# Shaping a nanobody against a Cellvibrio STAS domain-containing protein

The target, a STAS domain-containing protein from Cellvibrio: MKITRKKTKDTTTLSFEGDLTIYHVTESKEELFADHERLTDKIAFDLHNVSEIDTAGVQLLLFAKVFFAKLDKTVFIVKSNEMVDAVLTKLDLTSHFSLES

The starting nanobody, numbered sequentially along its chain: QVQLVESGGGSAQPGGSLRLSCAVSGSLSGLFAIGWFRQAPGKQRELVARIFSIVDYPNYADSVKGRFTISRDNGWNTVYLQSNSLKPEDSAVYYCNVEKFYPLLVREENYWGQGTQVTVSS

Modelled complex:
């Protein structure tokens, strides 16, 4: 899993590339939370290039959302794909990741 | 199934120090954060300091930053608040808090101690 950051004036976009699964969660956690205090108040997840996601990957995204909310930062999904959407729908979690509210 | 017991409260002079302790017993499954809140008469309960378990990261309210230090033991069974340079505005009941989060259930749980009084003379 590779996470790249692109900062605009009020939003940092985190672009996830690769597998977001139990085998990659520790590496993904380290990249996701690195220097988190320097992120903007709006954090966009770009999941378009996620190749595989499991329940461990979804848990990491939810932990990140709640962690940043405690720091007064808002997380939202700006892009997704059919596979990620299917997993979120199966777990009944799509409403928790508001797409541009 | 989490029990929290605060100790170390009491009276202090302005500029003084107190060290608060919280003994944590029960299950720590789902532990997300542990820390301290306070409530003065007629005010809402407010965050003082907490440690997020996922990144082992301390977070402080602006009003105490630089004066208070939160710490914990290796097992998360005891959490401490070292409160230095105390001001009358710090007078409150201090509560230990454990927050749990269960992501697939989207469920947050909060556990509170009974509180310990801190009084800083004016």
């Amino acid at each position: 899993m590779k996470i790249t950051r692109k900062k605009t004036k009020d939003t940092t976009t985190l672009s996830f590339e690769g597998d977001l699964t139990i085998y990659h969660v520790t590496e993904s956690k380290e990249e996701l939370f690195a220097d988190h205090e320097r992120l903007t108040d709006k954090i966009a997840f770009d999941l378009h290039n996620v190749s595989e996601i499991d329940t461990a990957g979804v848990q990491l995204l939810l932990f990140a959302k709640v962690f940043f909310a405690k720091l007064d930062k808002t997380v939202f999904i700006v892009k997704s794909n059919e596979m990620v959407d299917a997993v979120l729908t199966k777990l009944d979690l799509t409403s928790h990741f508001s797409l541009e509210s | 199934q989490v029990q929290l017991v605060e100790s170390g409260g009491g009276s202090a002079q302005p500029g003084g120090s107190l060290r608060l302790s919280c003994a944590v017993s029960g299950s720590l499954s789902g532990l997300f954060a542990i820390g301290w809140f306070r409530q003065a008469p007629g005010k809402q309960r407010e965050l003082v300091a907490r440690i997020f378990s996922i990144v082992d990261y301390p977070n402080y309210a602006d009003s105490v930053k630089g004066r208070f230090t939160i710490s914990r033991d290796n097992g998360w069974n005891t959490v401490y608040l070292q409160s230095n340079s105390l001001k009358p505005e710090d007078s409150a009941v201090y509560y230990c808090n454990v927050e749990k989060f269960y992501p697939l259930l989207v469920r947050e749980e909060n556990y509170w101690g009974q509180g310990t009084q801190v009084t800083v003379s004016s």

All structures and outcomes here come from computer predictions evaluated at the interface, not from measurements.

## The CDR2 and CDR3 loops

Problem: What do Ile54Tyr and Asn59Val in the nanobody's CDR2 do alongside Val106Thr in CDR3?

Solution: The variant ranks worse than the parent sequence, the best design so far. Tyr54 adds target Leu60 to its contacts, Val59 settles against target Leu71, and Thr106 stays on target His96. However, binder Val55 leaves target Phe67 and binder Phe101 leaves target Leu62, so local gains may cost fit elsewhere.

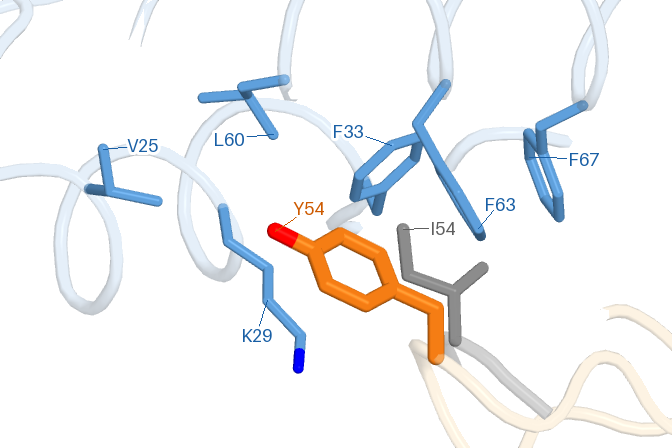
Ile54Tyr near target Lys29, Phe33, Leu60 and Phe63, with the old side chain gray, the new one orange and target residues blue. Only one of the repeated predictions is pictured each time, with dashes for its possible hydrogen bonds; the description keeps to bonds found in a majority of the models.

Problem: How does CDR3 respond to Pro103Asp with Leu104Thr?

Solution: Predicted affinity is far lower. In the parent sequence, Pro103 lies against target Gln59, Leu62 and Phe63, and Leu104 also meets Gln59. The variant cannot be placed reliably, perhaps because charged and polar groups suit this largely nonpolar patch poorly.

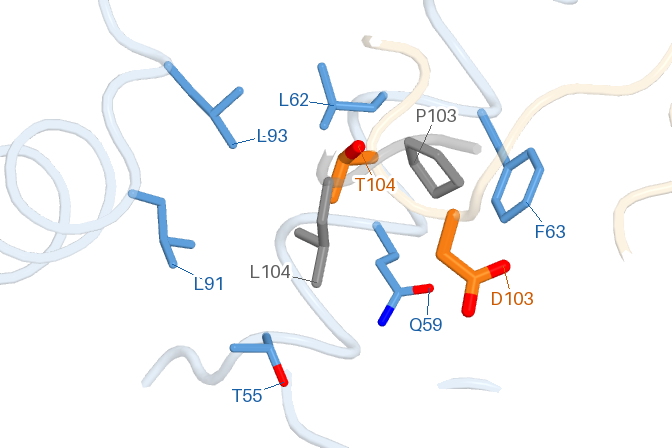
Pro103Asp and Leu104Thr, overlaid on the parent's pose beside target Gln59, Leu62 and Phe63.

Problem: What follows from Arg50Gly in CDR2 plus Pro103Gly?

Solution: The pair is far inferior by the score, with no dependable binding geometry. It removes Arg50's hydrogen bond to the backbone of target Lys70, along with the proline's packing. Glycines may also loosen the loops, but this round cannot separate the causes.

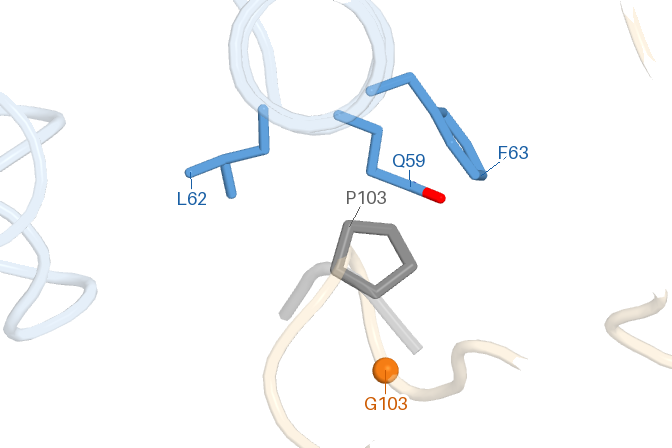
Pro103Gly beside target Gln59, Leu62 and Phe63.

Problem: Where do the CDR2 swaps Tyr57Asn and Asn59Ile leave the design?

Solution: It ranks worse. Tyr57 rests on target His36 and hydrogen-bonds to target Glu37, which the shorter Asn57 only grazes. Binder Ile54 also loses its backbone hydrogen bond to target Lys29. Closer contact between Ile59 and target Leu71 apparently does not compensate.

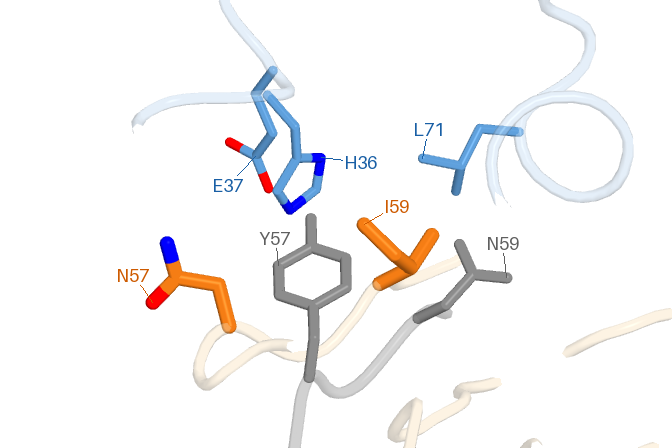
Tyr57Asn and Asn59Ile with target His36, Glu37 and Leu71.

Problem: What is the combined effect of Ile54Met, Tyr57Phe and Phe101Tyr?

Solution: The predicted effect is about neutral, and the parent sequence stays. Lacking a hydroxyl, Phe57 gives up the bond to target Glu37 but gains target Phe67 and Leu71. Met54 loses target Phe33 and the backbone bond to Lys29, while Tyr101 loses target Leu62. These changes may roughly cancel.

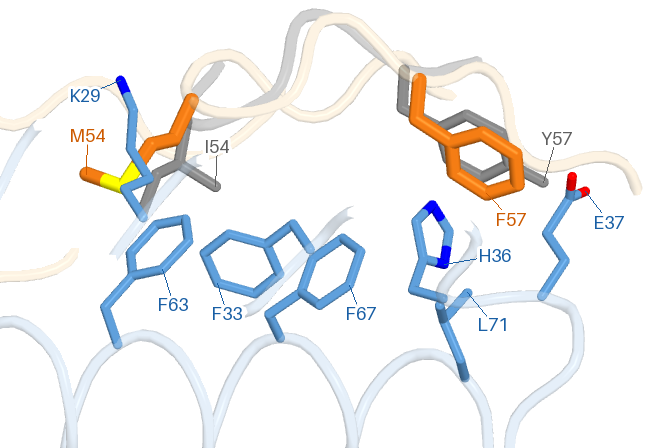
Ile54Met and Tyr57Phe among target Lys29, Phe33, Glu37, Phe67 and Leu71.

## Around target Lys70 and Phe63

Problem: What happens with Arg50Lys alone?

Solution: The predicted effect is strongly negative, and the complex becomes uncertain. Lysine keeps the positive charge, so charge alone seems insufficient. Arginine's longer reach and flat guanidinium group probably allow its hydrogen bond to the backbone of target Lys70.

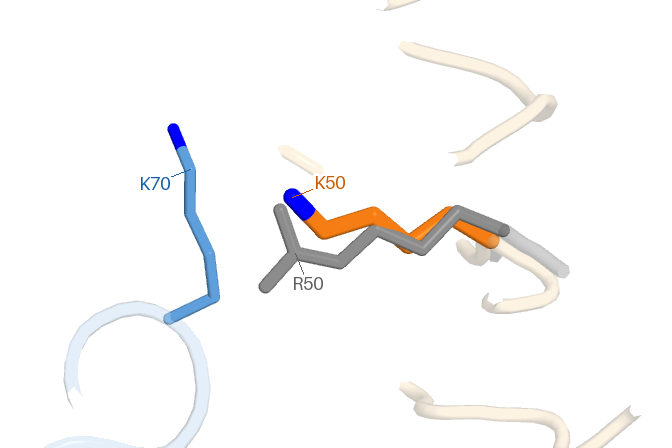
Arg50Lys next to target Lys70.

Problem: How does Pro103Ile fare by itself?

Solution: It ranks far worse, with no trustworthy placement. Being nonpolar is evidently not enough beside target Leu62 and Phe63. Branched isoleucine may crowd the space that proline fills, or reshape the loop.

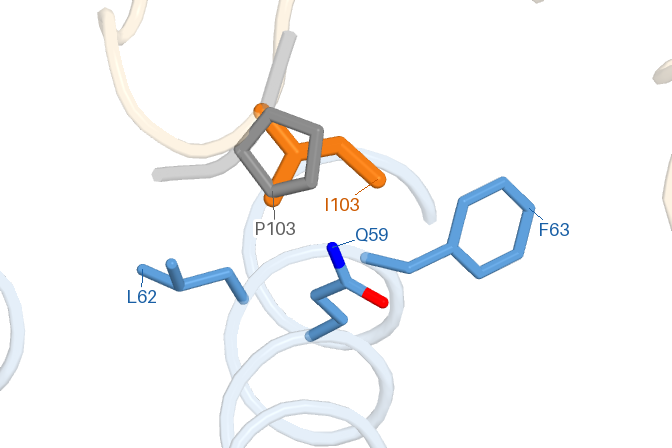
Pro103Ile with target Gln59, Leu62 and Phe63.

Problem: What comes of pairing Arg50Asp with Val106Ser?

Solution: Predicted affinity is much lower, and no convincing complex emerges. Aspartate might seem a natural partner for target Lys70, but it cannot donate arginine's hydrogen bond. Ser106 also offers target His96 less nonpolar surface than valine, so both swaps may contribute.

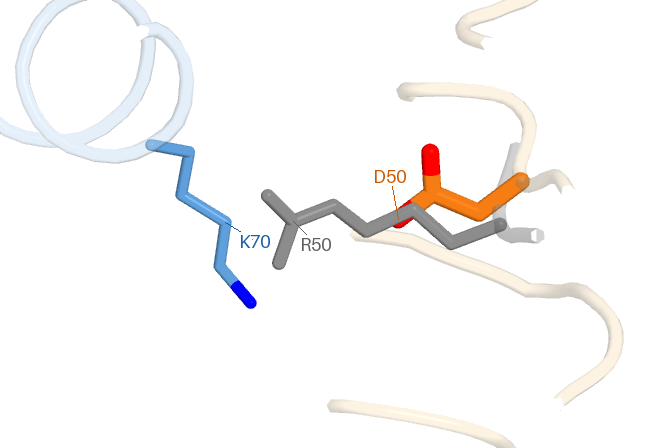
Arg50Asp next to target Lys70.

Problem: How does the design take Phe52Val in CDR2 together with Phe101Tyr?

Solution: It is far inferior by the score, and its position on the target is unresolved. The Phe52 ring spans target Phe67, Lys70 and Leu71, which valine could hardly cover. Since Tyr101 also appears in a neutral round, losing this ring is the likelier cause, though it is not tested alone.

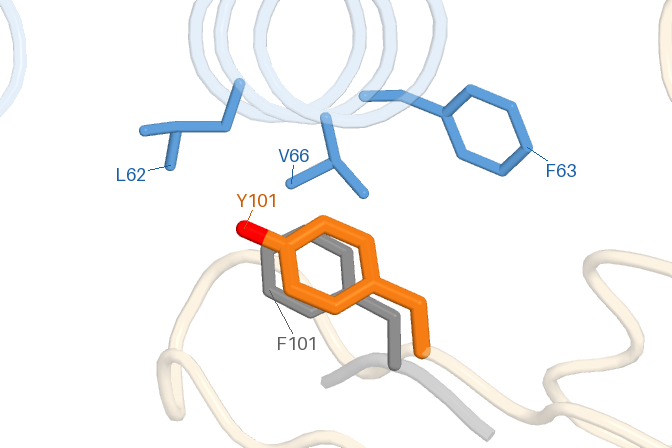
Phe101Tyr beside target Leu62, Phe63 and Val66.

## The nonpolar helical face and its rim

Problem: What do Val55Pro, Phe101Leu and Val106Gly do together?

Solution: The ranking is essentially unchanged, and the swaps are not kept. Pro55 in CDR2 covers target Phe33 and Phe67 as valine does. Leu101 holds target Phe63 and Val66 but not Leu62, and Gly106 lets go of target His96. Binder Ile54 loses its backbone bond, and binder Pro103 leaves target Phe63. The contacts do not explain why these losses cost so little.

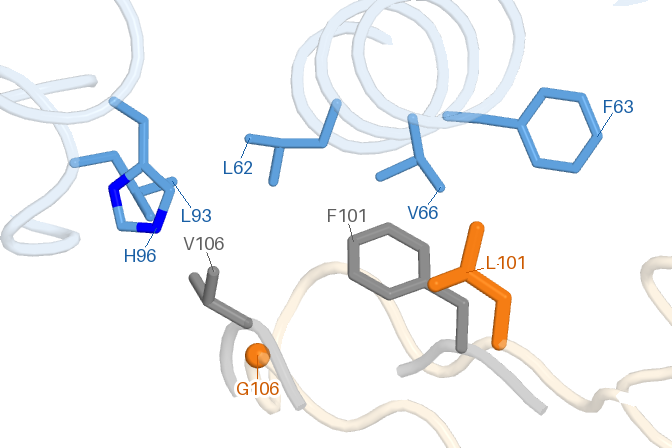
Phe101Leu and Val106Gly with target Leu62, Phe63, Val66, Leu93 and His96.

Problem: What results from Glu99Leu and Pro103Ala in CDR3?

Solution: The variant ranks better and becomes the parent sequence. Ala103 preserves proline's contacts with target Gln59, Leu62 and Phe63, suggesting that a compact side chain suffices. Leu99 only brushes target Lys70, giving up a salt bridge. That lysine also parts from binder Phe32 and no longer sits near the like charge of binder Arg50. Reduced repulsion may help, but neither swap can be credited alone.

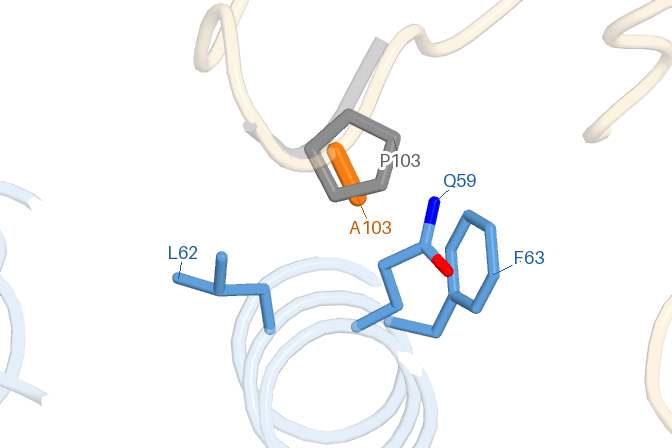
Pro103Ala beside target Gln59, Leu62 and Phe63.

Problem: On this parent sequence, what does Val55Asn do?

Solution: The predicted effect is positive, and the swap is carried forward. Valine touches target Phe33 and Phe67, whereas asparagine here keeps only Phe67, so the contacts do not account for the gain. Asparagine may suit the loop's shape or exposure to water better.

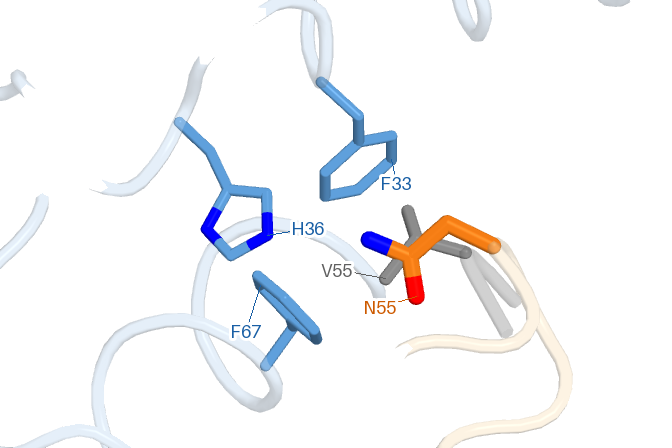
Val55Asn near target Phe33, His36 and Phe67.

Problem: What if Ile54Phe accompanies the reversal Asn55Val?

Solution: Predicted affinity is far lower. Phe54 keeps target Phe33 and Phe63 but trades Lys29 for Phe67, while Val55 regains target Phe33. Undoing the previous swap probably explains part of the drop, and a bulky ring at binder position 54 may add to it.

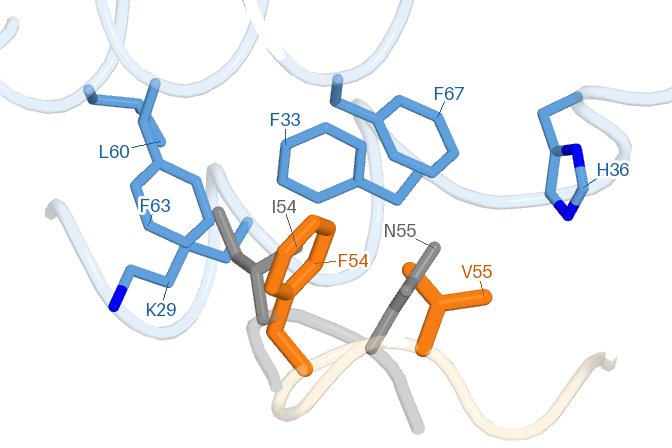
Ile54Phe and Asn55Val among target Lys29, Phe33, Phe63 and Phe67.

## CDR3 and the surface from target Val66 to His96

Problem: How does Phe101Arg compare with the parent sequence?

Solution: It ranks far worse and yields no reliable bound arrangement. Phe101 sits on target Leu62, Phe63 and Val66, a hydrophobic patch where burying arginine's charge is likely to be costly.

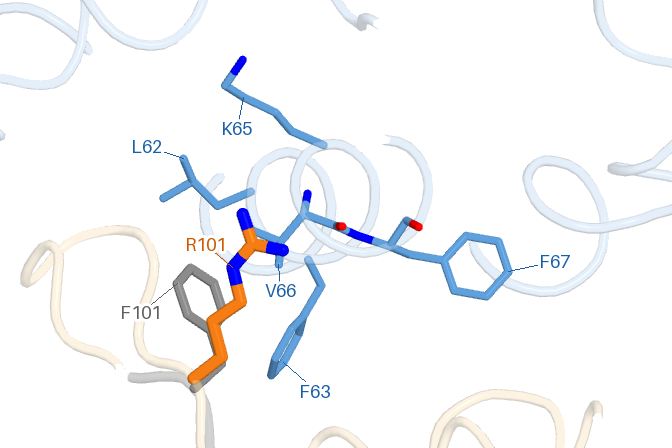
Phe101Arg, overlaid on the parent's pose near target Leu62, Phe63, Lys65 and Val66.

Problem: And Phe101Leu on its own?

Solution: It is about level by the score, so the parent sequence stands. Leu101 keeps target Phe63 and Val66 but loses Leu62. Meanwhile, binder Leu104 gains target Val58, and binder Phe32 loses target Phe63. Nonpolar surface seems to matter more here than an aromatic ring.

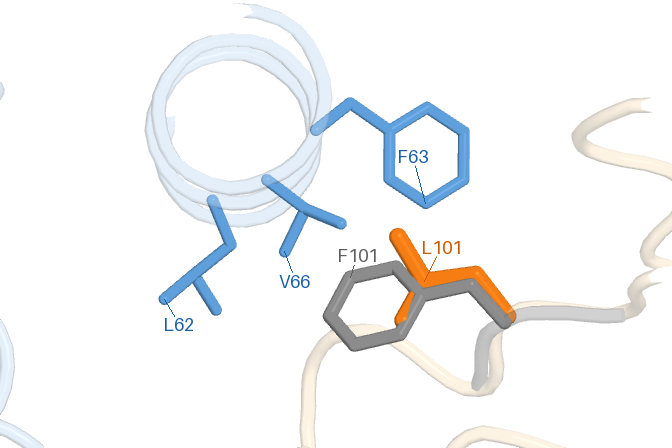
Phe101Leu with target Leu62, Phe63 and Val66.

Problem: What happens when Phe101Leu comes with Val106Leu and, in CDR1, Leu28Thr?

Solution: The combination is superior by the score, and all three swaps are kept. The longer Leu106 reaches target Leu93 as well as His96. Leu101 again covers target Phe63 and Val66, while binder Ala103 loses target Gln59. Binder residue 28 makes no consistent target contact before or after. The added reach of Leu106 is a plausible cause, though no round isolates it.

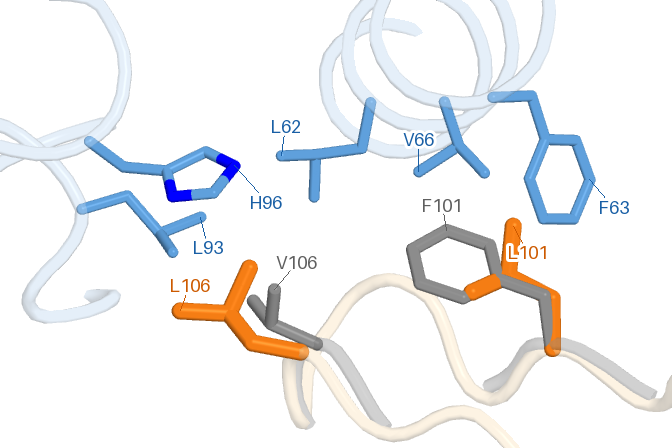
Phe101Leu and Val106Leu with target Phe63, Val66, Leu93 and His96.

## The whole interface

The best design overall: QVQLVESGGGSAQPGGSLRLSCAVSGSTSGLFAIGWFRQAPGKQRELVARIFSINDYPNYADSVKGRFTISRDNGWNTVYLQSNSLKPEDSAVYYCNVLKLYALLLREENYWGQGTQVTVSS

It carries Leu28Thr, Val55Asn, Glu99Leu, Phe101Leu, Pro103Ala and Val106Leu. It ranks far better than the start, and its interface is predicted with confidence.

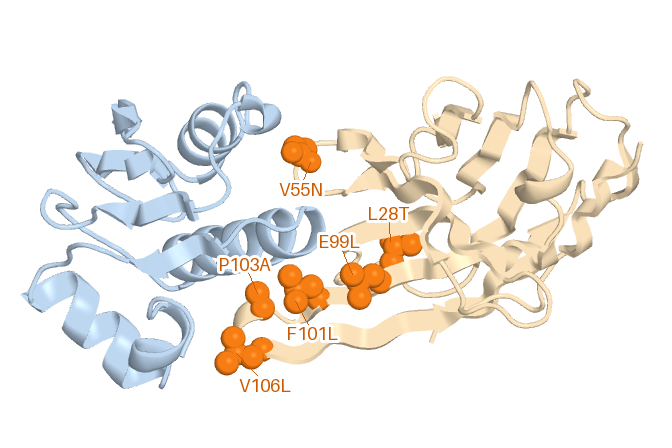
The final complex, with the target pale blue, the binder pale orange and side chains that differ from the start as orange spheres.

The predictions favor a binder that covers the target's nonpolar helical face, especially Phe63, Val66 and Phe67. Binder Phe32 and Phe52 supply rings, Ile54 supplies aliphatic packing, and position 101 accepts leucine or phenylalanine. Compact alanine or proline suits binder position 103, while leucines at 104 and 106 extend coverage to target Val58, Gln59, Leu93 and His96.

Among polar contacts, the favored design keeps binder Arg50 bonded to the backbone of target Lys70, binder Glu108 in a salt bridge with that lysine, and binder Tyr57 bonded to target Glu37. Asparagine outranks valine at binder position 55, and the salt bridge from binder Glu99 appears dispensable.

On the binder, the predictions argue against replacing Arg50, even with lysine, and against arginine at 101 or isoleucine at 103. Less directly, combined swaps caution against shrinking Phe52 or Tyr57, putting a ring at 54, or placing aspartate at 103.